# Substitutions in an antibody Fv against an SCP2 domain-containing protein

Target, an SCP2 domain-containing protein: MGSSSFRSPQEFREVIDQIFGLMDGDEMGPQLRDADVPQRFEFEDLDLVVNVRAARPDEDGRYIVWEWTDDVDWEPKVRMEMSSETANKYFQGKENIAMAIARRRIKTGGDIKAALALIPVVKPVYARYVDLVEREYPHLKV

Starting Fv, numbered sequentially along each chain: VH: QVQLVQSGAEVKKPGASVKVSCKASGYTFKNHEIHWVRQAPGQGLEWMGYIDPLDGETKYNEKFRGKATMTSDTSASTAYMELSSLRSDDTAVYYCARPPMHDVNFHYWGQGTTVTVSS VL: DIVMTQSPSTLSASVGDRVTITCKASQDVGWFYAWYQQKPGKAPKLLISDLVPRASGVPSRFSGSGSGTEFTLTISSLQPDDFATYFCQQSGGGRLTFGQGTKLEIK

Structure prediction before any mutation:
């Protein structure tokens, strides 16, 4: 992909899967499940779509579930569209998400306030992302 | 604690220039925009523009384009706003302000710098 | 430019009153609006931001509501410290604008 710091859409999925995996843990997962804010993320520069929702009662051991598809049988409460570069900067503390939305680096639909209310819950993710980049993906450092 | 400390009051004649400083502390300076807001005597608040210290990007309210120049010095953690060709209607209090990481609204304000332009 | 129009321009009220200040935007600003309080000789103080939890140190008697093009600031039980000038602001659309202000005076 042209101007992305990610080497491929596959690498982006690898990194984001690790982030969602952290969120699907006992530290953050229960509050994310209870909030029940289904979200759709589109990464236009990589032509990728991921849909995230609370785990259903029959999905034992899980708090959230995510699917890399543009075809789900449910409606997201929140939709966000951004570049992979915006996502990378955000997780390294180099992008103010509220400002990015105001400046249309992130295009939004639905109840964005519900999604933004979850940012304090996922705060541990930021340190983990920076550590992951420094250890395994140094080309993503910003 | 985040602090924005501005330079002191200035008295200038018409046609002069003034450079107001805003020294930041308590956070990583280059990670946050600095905005400038003016308030003429007895008047409301008026947004002038911002500078992003990370890359030097600026955006000006069109009313102040050519009047105001916003710069920063990352090594000094200081933003500057220079007003050129001063007129009496440039008399105002000038504030610097900064949003927090997850908001666009100004949580942090400098104390204000009074610029008086009189002949 | 998004024009922010506040009403009323001046409001006289007594301690204990419930007061409401209204701001209308010329365009939909979504959730990118805020309310500030300013006392003479002081910088403005953020009271309400629609995006984030209540700012630290802001009393619970201050609340904001509204959507799109019309939003309000409500003070549920006016205290002596609340007599000040109030400004609304929009921060959507890439340019920031403030309302003209509402001076809240003791009756």
């Amino acid at each position: 992909m042209g101007s992305s710091s990610f080497r491929s859409p596959q690498e982006f999925r690898e990194v984001i899967d690790q982030i969602f995996g952290l969120m699907d843990g006992d530290e953050m997962g229960p509050q994310l499940r209870d909030a029940d804010v289904p979200q759709r993320f589109e990464f236009e520069d990589l032509d990728l779509v991921v849909n995230v929702r609370a785990a259903r009662p029959d999905e034992d051991g899980r708090y959230i579930v995510w699917e890399w598809t543009d075809d789900v049988d449910w409606e997201p409460k929140v939709r966000m569209e951004m570049s992979s570069e915006t996502a990378n900067k955000y997780f390294q503390g180099k992008e103010n998400i509220a400002m990015a939305i105001a400046r249309r680096r992130i295009k939004t639909g639905g109840d964005i306030k519900a999604a933004l209310a979850l940012i304090p819950v996922v705060k541990p993710v930021y340190a983990r992302y920076v550590d992951l980049v420094e250890r395994e993906y140094p080309h993503l450092k910003v | 604690q985040v602090q924005l400390v501005q330079s002191g009051a200035e008295v200038k004649k018409p046609g002069a220039s003034v450079k107001v400083s805003c020294k930041a502390s308590g956070y990583t300076f280059k990670n946050h925009e600095i905005h400038w807001v003016r308030q003429a005597p007895g008047q409301g608040l008026e947004w002038m523009g911002y500078i992003d210290p990370l890359d030097g990007e600026t955006k000006y309210n069109e009313k102040f384009r050519g009047k105001a120049t916003m710069t920063s010095d990352t090594s000094a953690s200081t933003a500057y706003m220079e007003l050129s060709s001063l007129r009496s209607d440039d008399t105002a209090v000038y504030y610097c302000a900064r949003p927090p990481m997850h908001d666009v609204n100004f949580h942090y304000w400098g104390q204000g710098t009074t610029v008086t332009v009189s002949s | 430019d998004i024009v922010m129009t506040q009403s009323p321009s001046t409001l006289s009220a007594s301690v204990g009153d419930r007061v409401t200040i209204t701001c209308k935007a010329s365009q939909d600003v979504g959730w990118f609006y805020a309310w500030y309080q300013q006392k003479p000789g002081k910088a403005p103080k953020l009271l309400i931001s629609d995006l984030v939890p209540r700012a630290s140190g802001v009393p619970s008697r201050f609340s904001g509501s509204g959507s799109g093009t019309e939003f309000t600031l409500t003070i549920s039980s006016l205290q002596p410290d609340d007599f000040a000038t109030y400004f609304c602001q929009q921060s959507g659309g890439g340019r920031l604008t403030f309302g003209q202000g509402t001076k809240l005076e003791i009756k």

All structures and substitution effects here are inferred from computational predictions, not measured.

## Trial 1

What happens when VL Trp31Phe shrinks an aromatic side chain in CDR-L1?

Prediction: The variant ranks higher than the starting design and becomes the baseline, the design that subsequent substitutions build on. Phenylalanine rests against the target's helical Ile112 and Lys113 as tryptophan does, so a single ring appears sufficient. Elsewhere, VH Lys30 no longer sits close to the like charge of target Lys94, which may help, while VH His102 loses its packing against target Ile119.

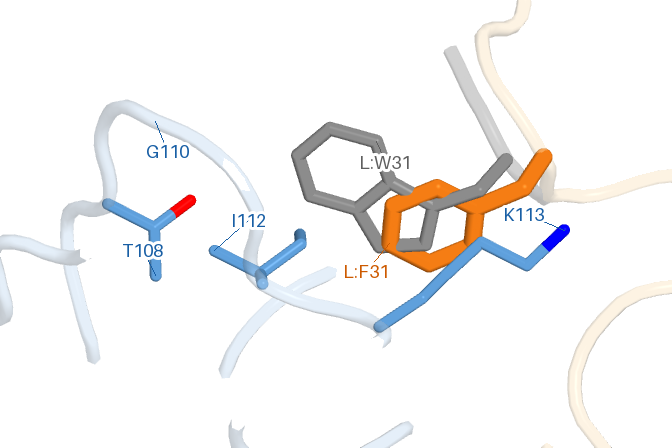
VL Trp31Phe, with the old side chain gray, the new one orange and target residues, including Ile112 and Lys113, blue. Only one of the repeated predictions is pictured each time, with dashes for its possible hydrogen bonds; the text follows the consensus of the predictions, so the two can differ.

## Trial 2

How does VH His102Trp/Asp103Glu, which enlarges adjacent CDR-H3 residues, fare?

Prediction: It is predicted to bind much more weakly, so the baseline stays. Beforehand, VH His102 only grazes target Asn96, Ile97, Ala98 and Ile119, and VH Asp103 makes a backbone hydrogen bond to Asn96. The variant cannot be placed reliably on the target, and neither substitution can be blamed individually.

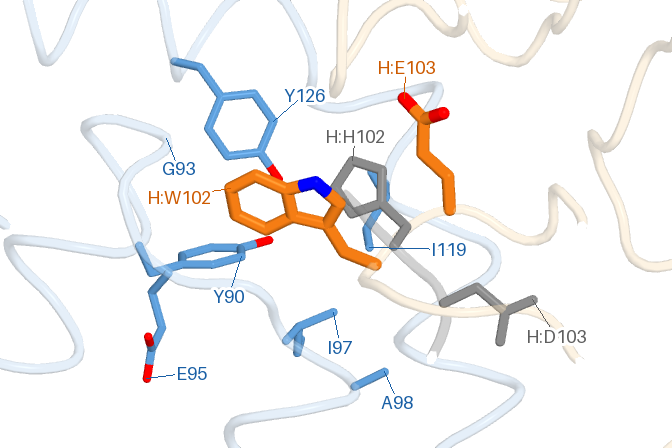
VH His102Trp/Asp103Glu with target residues including Tyr90, Ile97, Ala98 and Ile119.

## Trial 3

What does a larger ring do in CDR-L1, with VL Phe32Trp?

Prediction: The variant ranks lower and is set aside. VL Phe32 lies against Ile101 and Ala102 on a target helix, a nonpolar surface suited to a phenyl ring. Tryptophan may fit that surface less well, but the modelled complex is too uncertain to show its contacts.

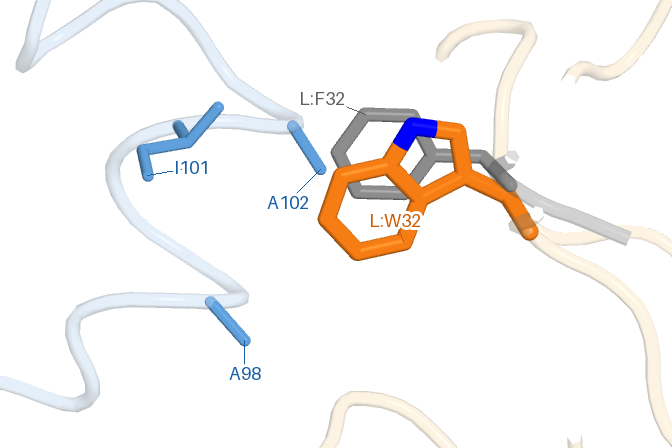
VL Phe32Trp beside target Ala98, Ile101 and Ala102.

## Trial 4

What follows from adding a negative charge to CDR-H1 with VH His35Glu?

Prediction: The substitution is predicted to be harmful and is dropped. VH His35 makes only marginal contact with target Arg103. Glutamate could in principle pair with arginine, but no dependable binding arrangement emerges to support such a salt bridge.

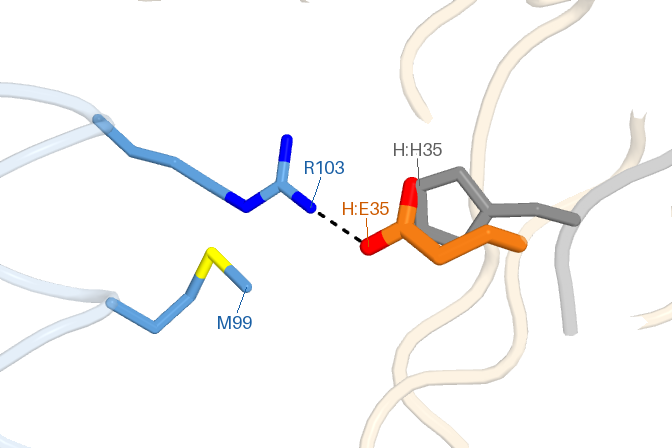
VH His35Glu with target Met99 and Arg103.

## Trial 5

How does a small, neutral residue compare at the same position, in VH His35Thr?

Prediction: It also underperforms in silico, so histidine stays. The variant's position on the target is unresolved, leaving the fate of the light contact with target Arg103 unknown. Since both acidic and neutral replacements rank lower, histidine may help support the antibody's own loops.

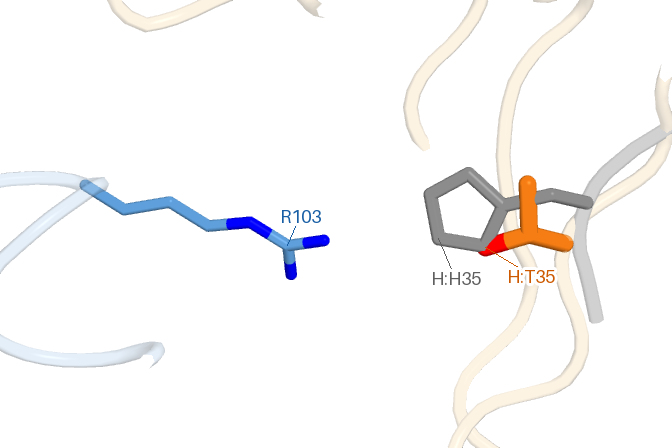
VH His35Thr with target Arg103.

## Trial 6

What is the effect of VH Lys30Thr/Pro100Asp, in CDR-H1 and CDR-H3 respectively?

Prediction: Predicted binding is stronger, and both substitutions enter the baseline. VH Lys30 has no consistent target contact, whereas Thr30 hydrogen-bonds to target Lys94. VH Asp100 keeps the backbone hydrogen bond that proline makes to target Asn96.

Other residues engage too: VH Leu54 settles against target Lys94, and VH His102 packs against target Tyr90 and hydrogen-bonds to the backbone of target Ile97. Removing a positive charge near a lysine could help, as could releasing proline's constraint on the loop, but this trial cannot separate the two.

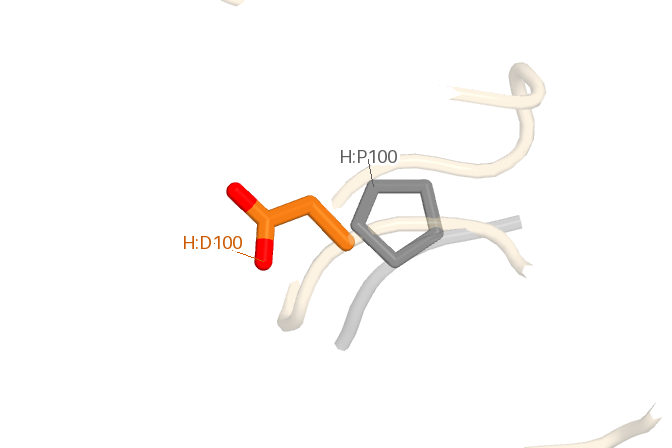
VH Pro100Asp, with no target residue near enough to be drawn.

## Trial 7

How does VH His102Trp/Asp103Glu behave on this updated baseline?

Prediction: It again ranks far lower and is not kept. In the baseline, VH His102 now nestles among target Tyr90, Asn96, Ile97 and Ile119, with hydrogen bonds to Asn96, Tyr126 and the Ile97 backbone. VH Asp103 still makes its backbone hydrogen bond to target Asn96. The bulkier pair may disturb this network, although no trustworthy structure is available to show how.

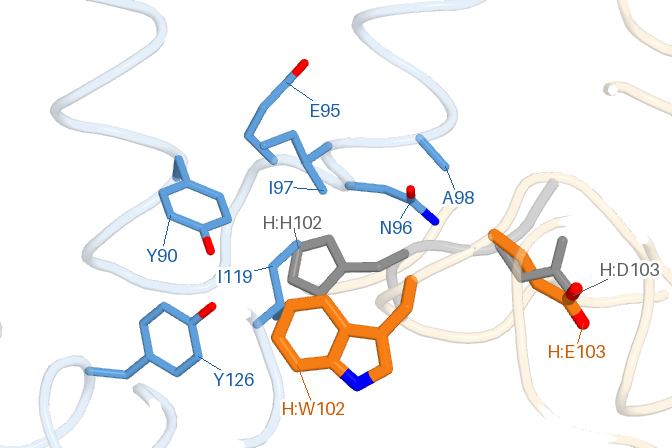
VH His102Trp/Asp103Glu with target residues including Tyr90, Asn96, Ile97, Ile119 and Tyr126.

## Trial 8

What comes of VL Phe32Leu/Gly93Ala, which alters CDR-L1 and CDR-L3 together?

Prediction: The variant is predicted to bind more weakly, and the baseline stands. VL Leu32 keeps phenylalanine's packing against target Ala102 but not against Ile101. VL Ala93 just brushes target Ala102, where glycine has no stable contact.

VH Thr30 and Leu54 also lose their contacts with target Lys94, and VH His102 loses its hydrogen bond to target Tyr126. Poorer coverage of the helix is a plausible cause, though either substitution could contribute.

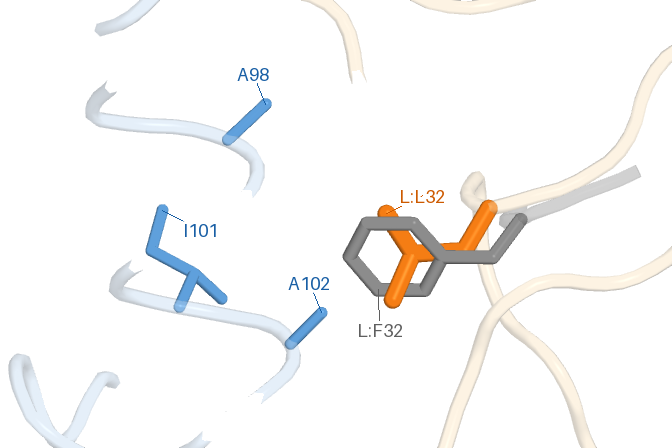
VL Phe32Leu beside target Ala98, Ile101 and Ala102.

## Trial 9

What happens when VH Leu54Asp makes a hydrophobic CDR-H2 position acidic?

Prediction: The variant outperforms the baseline in silico and replaces it. VH Leu54 leans on target Lys94, but aspartate has no persistent target contact, and the hydrogen bond from VH Thr30 to Lys94 disappears too. These contacts do not explain the gain. Longer-range attraction between aspartate and the lysine is one possibility.

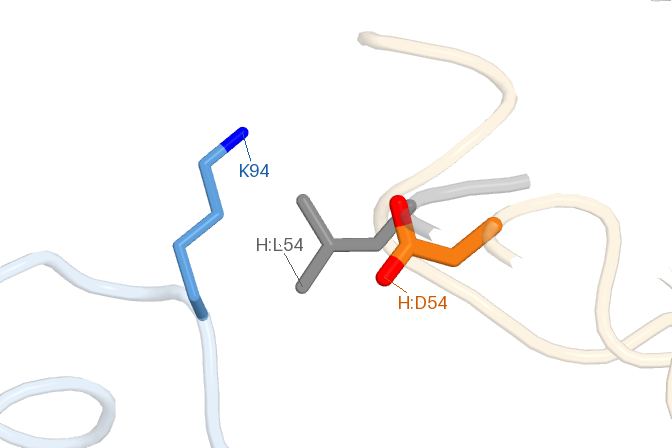
VH Leu54Asp near target Lys94.

## Trial 10

How does the design respond to VH Asn31Tyr/VL Phe32Ile, in CDR-H1 and CDR-L1?

Prediction: Predicted binding is much weaker, and neither substitution is carried forward. VH Tyr31 trades asparagine's hydrogen bond to target Lys94 for packing against it. VL Ile32 retains contact with target Ala102 but gives up Ile101, as leucine does.

VH Asp54 gains a salt bridge to target Lys94, yet VH Met101 stops packing against target Asn96, and VH His102 loses its hydrogen bonds to target Asn96 and Ile97. The cost cannot be assigned to either substitution, although every variant replacing VL Phe32 ranks lower.

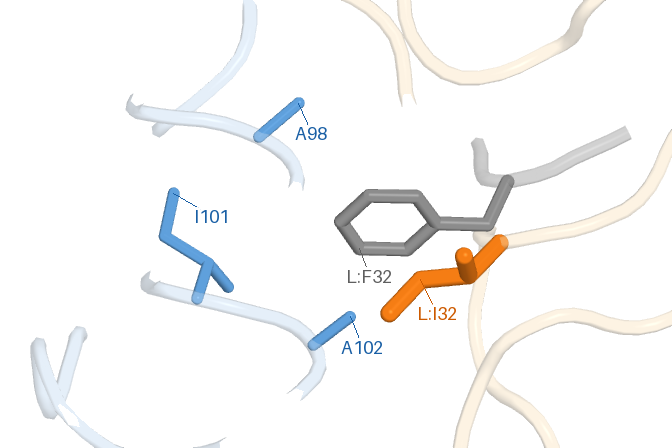
VL Phe32Ile beside target Ala98, Ile101 and Ala102.

## Trial 11

What does extra bulk in CDR-L2 do, with VL Leu51Trp?

Prediction: The variant underperforms in silico, so leucine remains. VL Leu51 only skims target Ala98 and Leu116, while tryptophan packs against both and against Ile101. However, VH His102 loses its hydrogen bonds to target Asn96 and Ile97. The large ring may shift how the Fv sits, gaining local contact at the expense of CDR-H3.

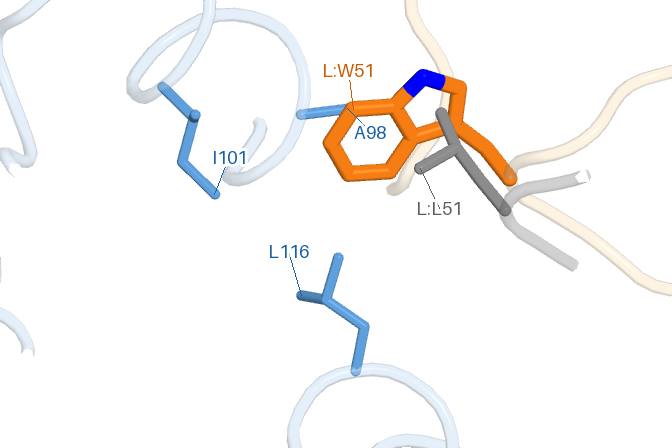
VL Leu51Trp with target Ala98, Ile101 and Leu116.

## Trial 12

How does VL Leu96Tyr, which puts an aromatic residue in CDR-L3, compare?

Prediction: The substitution is predicted to be helpful and joins the baseline. Leucine has no lasting contact with the target, and tyrosine only just reaches target Met99. So faint a contact hardly explains the result. Tyrosine might instead brace the neighbouring loops where VH and VL meet.

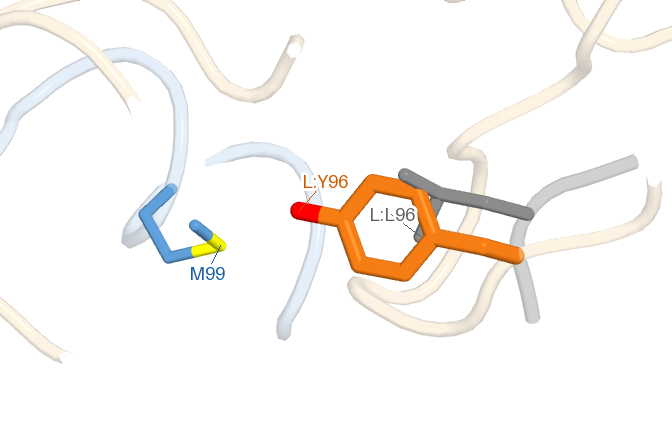
VL Leu96Tyr near target Met99.

## Trial 13

What happens when VL Gly94Tyr adds a large side chain to CDR-L3?

Prediction: The variant ranks about the same, and the baseline keeps glycine. VL Gly94 lightly touches target Met99, Ala102 and Arg103. Tyrosine lies against Arg103, and VH Pro99 gains packing against target Met99, but the added contact brings no clear predicted benefit.

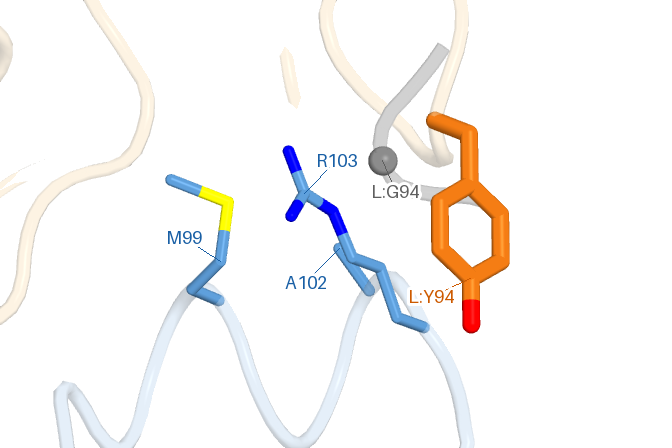
VL Gly94Tyr with target Met99, Ala102 and Arg103.

## Trial 14

What does VH His102Trp do on its own in CDR-H3?

Prediction: It is predicted to be harmless, ranking about level with the baseline, and is not adopted. Tryptophan exchanges histidine's network around target Tyr90, Asn96, Ile97 and Tyr126 for packing against Lys123, while keeping contact with Ile119. VH Met101 switches from packing against target Asn96 to a backbone hydrogen bond with it.

This suggests that the large losses in trials 2 and 7 stem from VH Asp103Glu or from the combination. The inference is tentative, because the baselines differ and glutamate is never tested alone.

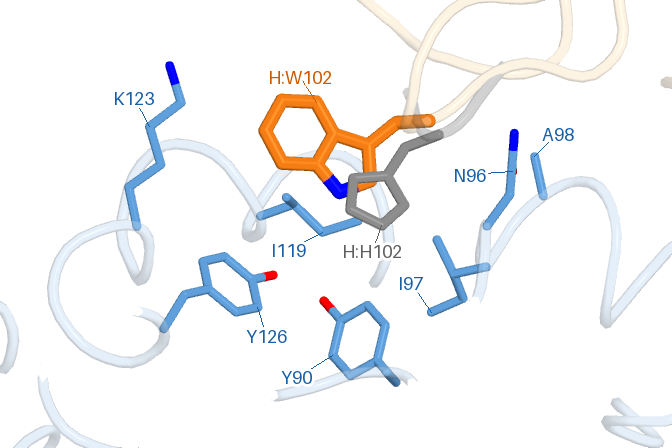
VH His102Trp with target residues including Tyr90, Asn96, Ile119, Lys123 and Tyr126.

## The final design

The best design overall comes from trial 12 and carries VH Lys30Thr/Leu54Asp/Pro100Asp and VL Trp31Phe/Leu96Tyr. It ranks far higher than the starting design, and its interface is predicted with moderate confidence.

Final Fv: VH: QVQLVQSGAEVKKPGASVKVSCKASGYTFTNHEIHWVRQAPGQGLEWMGYIDPDDGETKYNEKFRGKATMTSDTSASTAYMELSSLRSDDTAVYYCARPDMHDVNFHYWGQGTTVTVSS VL: DIVMTQSPSTLSASVGDRVTITCKASQDVGFFYAWYQQKPGKAPKLLISDLVPRASGVPSRFSGSGSGTEFTLTISSLQPDDFATYFCQQSGGGRYTFGQGTKLEIK

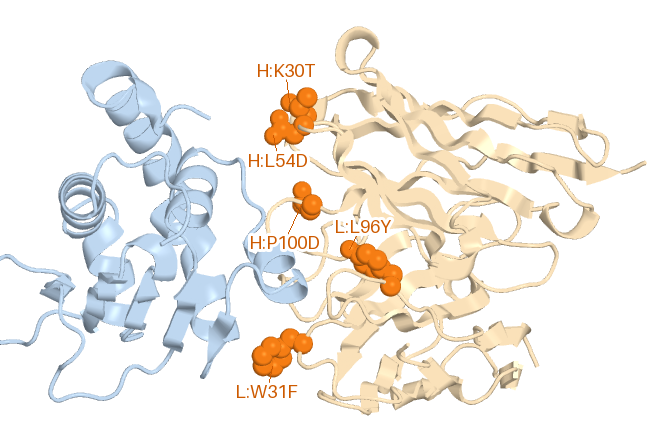
The whole final complex, with the target pale blue, the binder pale orange and side chains that differ from the start as orange spheres.

## What this target wants from a binder

The predictions favor a CDR-H3 that holds the target's loop at Asn96, through backbone hydrogen bonds from VH Asp100, His102 and Asp103 and packing from Met101. VH position 102 accepts histidine or tryptophan against target Ile119, while VH Val104 covers target Ala98 and Met99.

Along the target's helices, they favor medium-sized aromatic rings: VL Phe31 against Ile112 and Lys113, and VL Phe32 across Ile101 and Ala102. VL Gly93 adds a backbone hydrogen bond with target Ala102, and tyrosine is preferred to leucine at VL position 96.

The target's basic residues are modelled with acidic or polar partners: Arg103 with VH Glu33 and Tyr50, Lys113 with VL Asp50, and Lys94 with VH Asn31. Near Lys94, the higher-ranking designs also carry neutral VH Thr30 and acidic VH Asp54.

The predictions argue against replacing VH His35 or VL Phe32, and against VL Leu51Trp or the VH His102Trp/Asp103Glu pair. Extra packing alone does not ensure stronger predicted binding, so judge each substitution by its effect on the whole interface.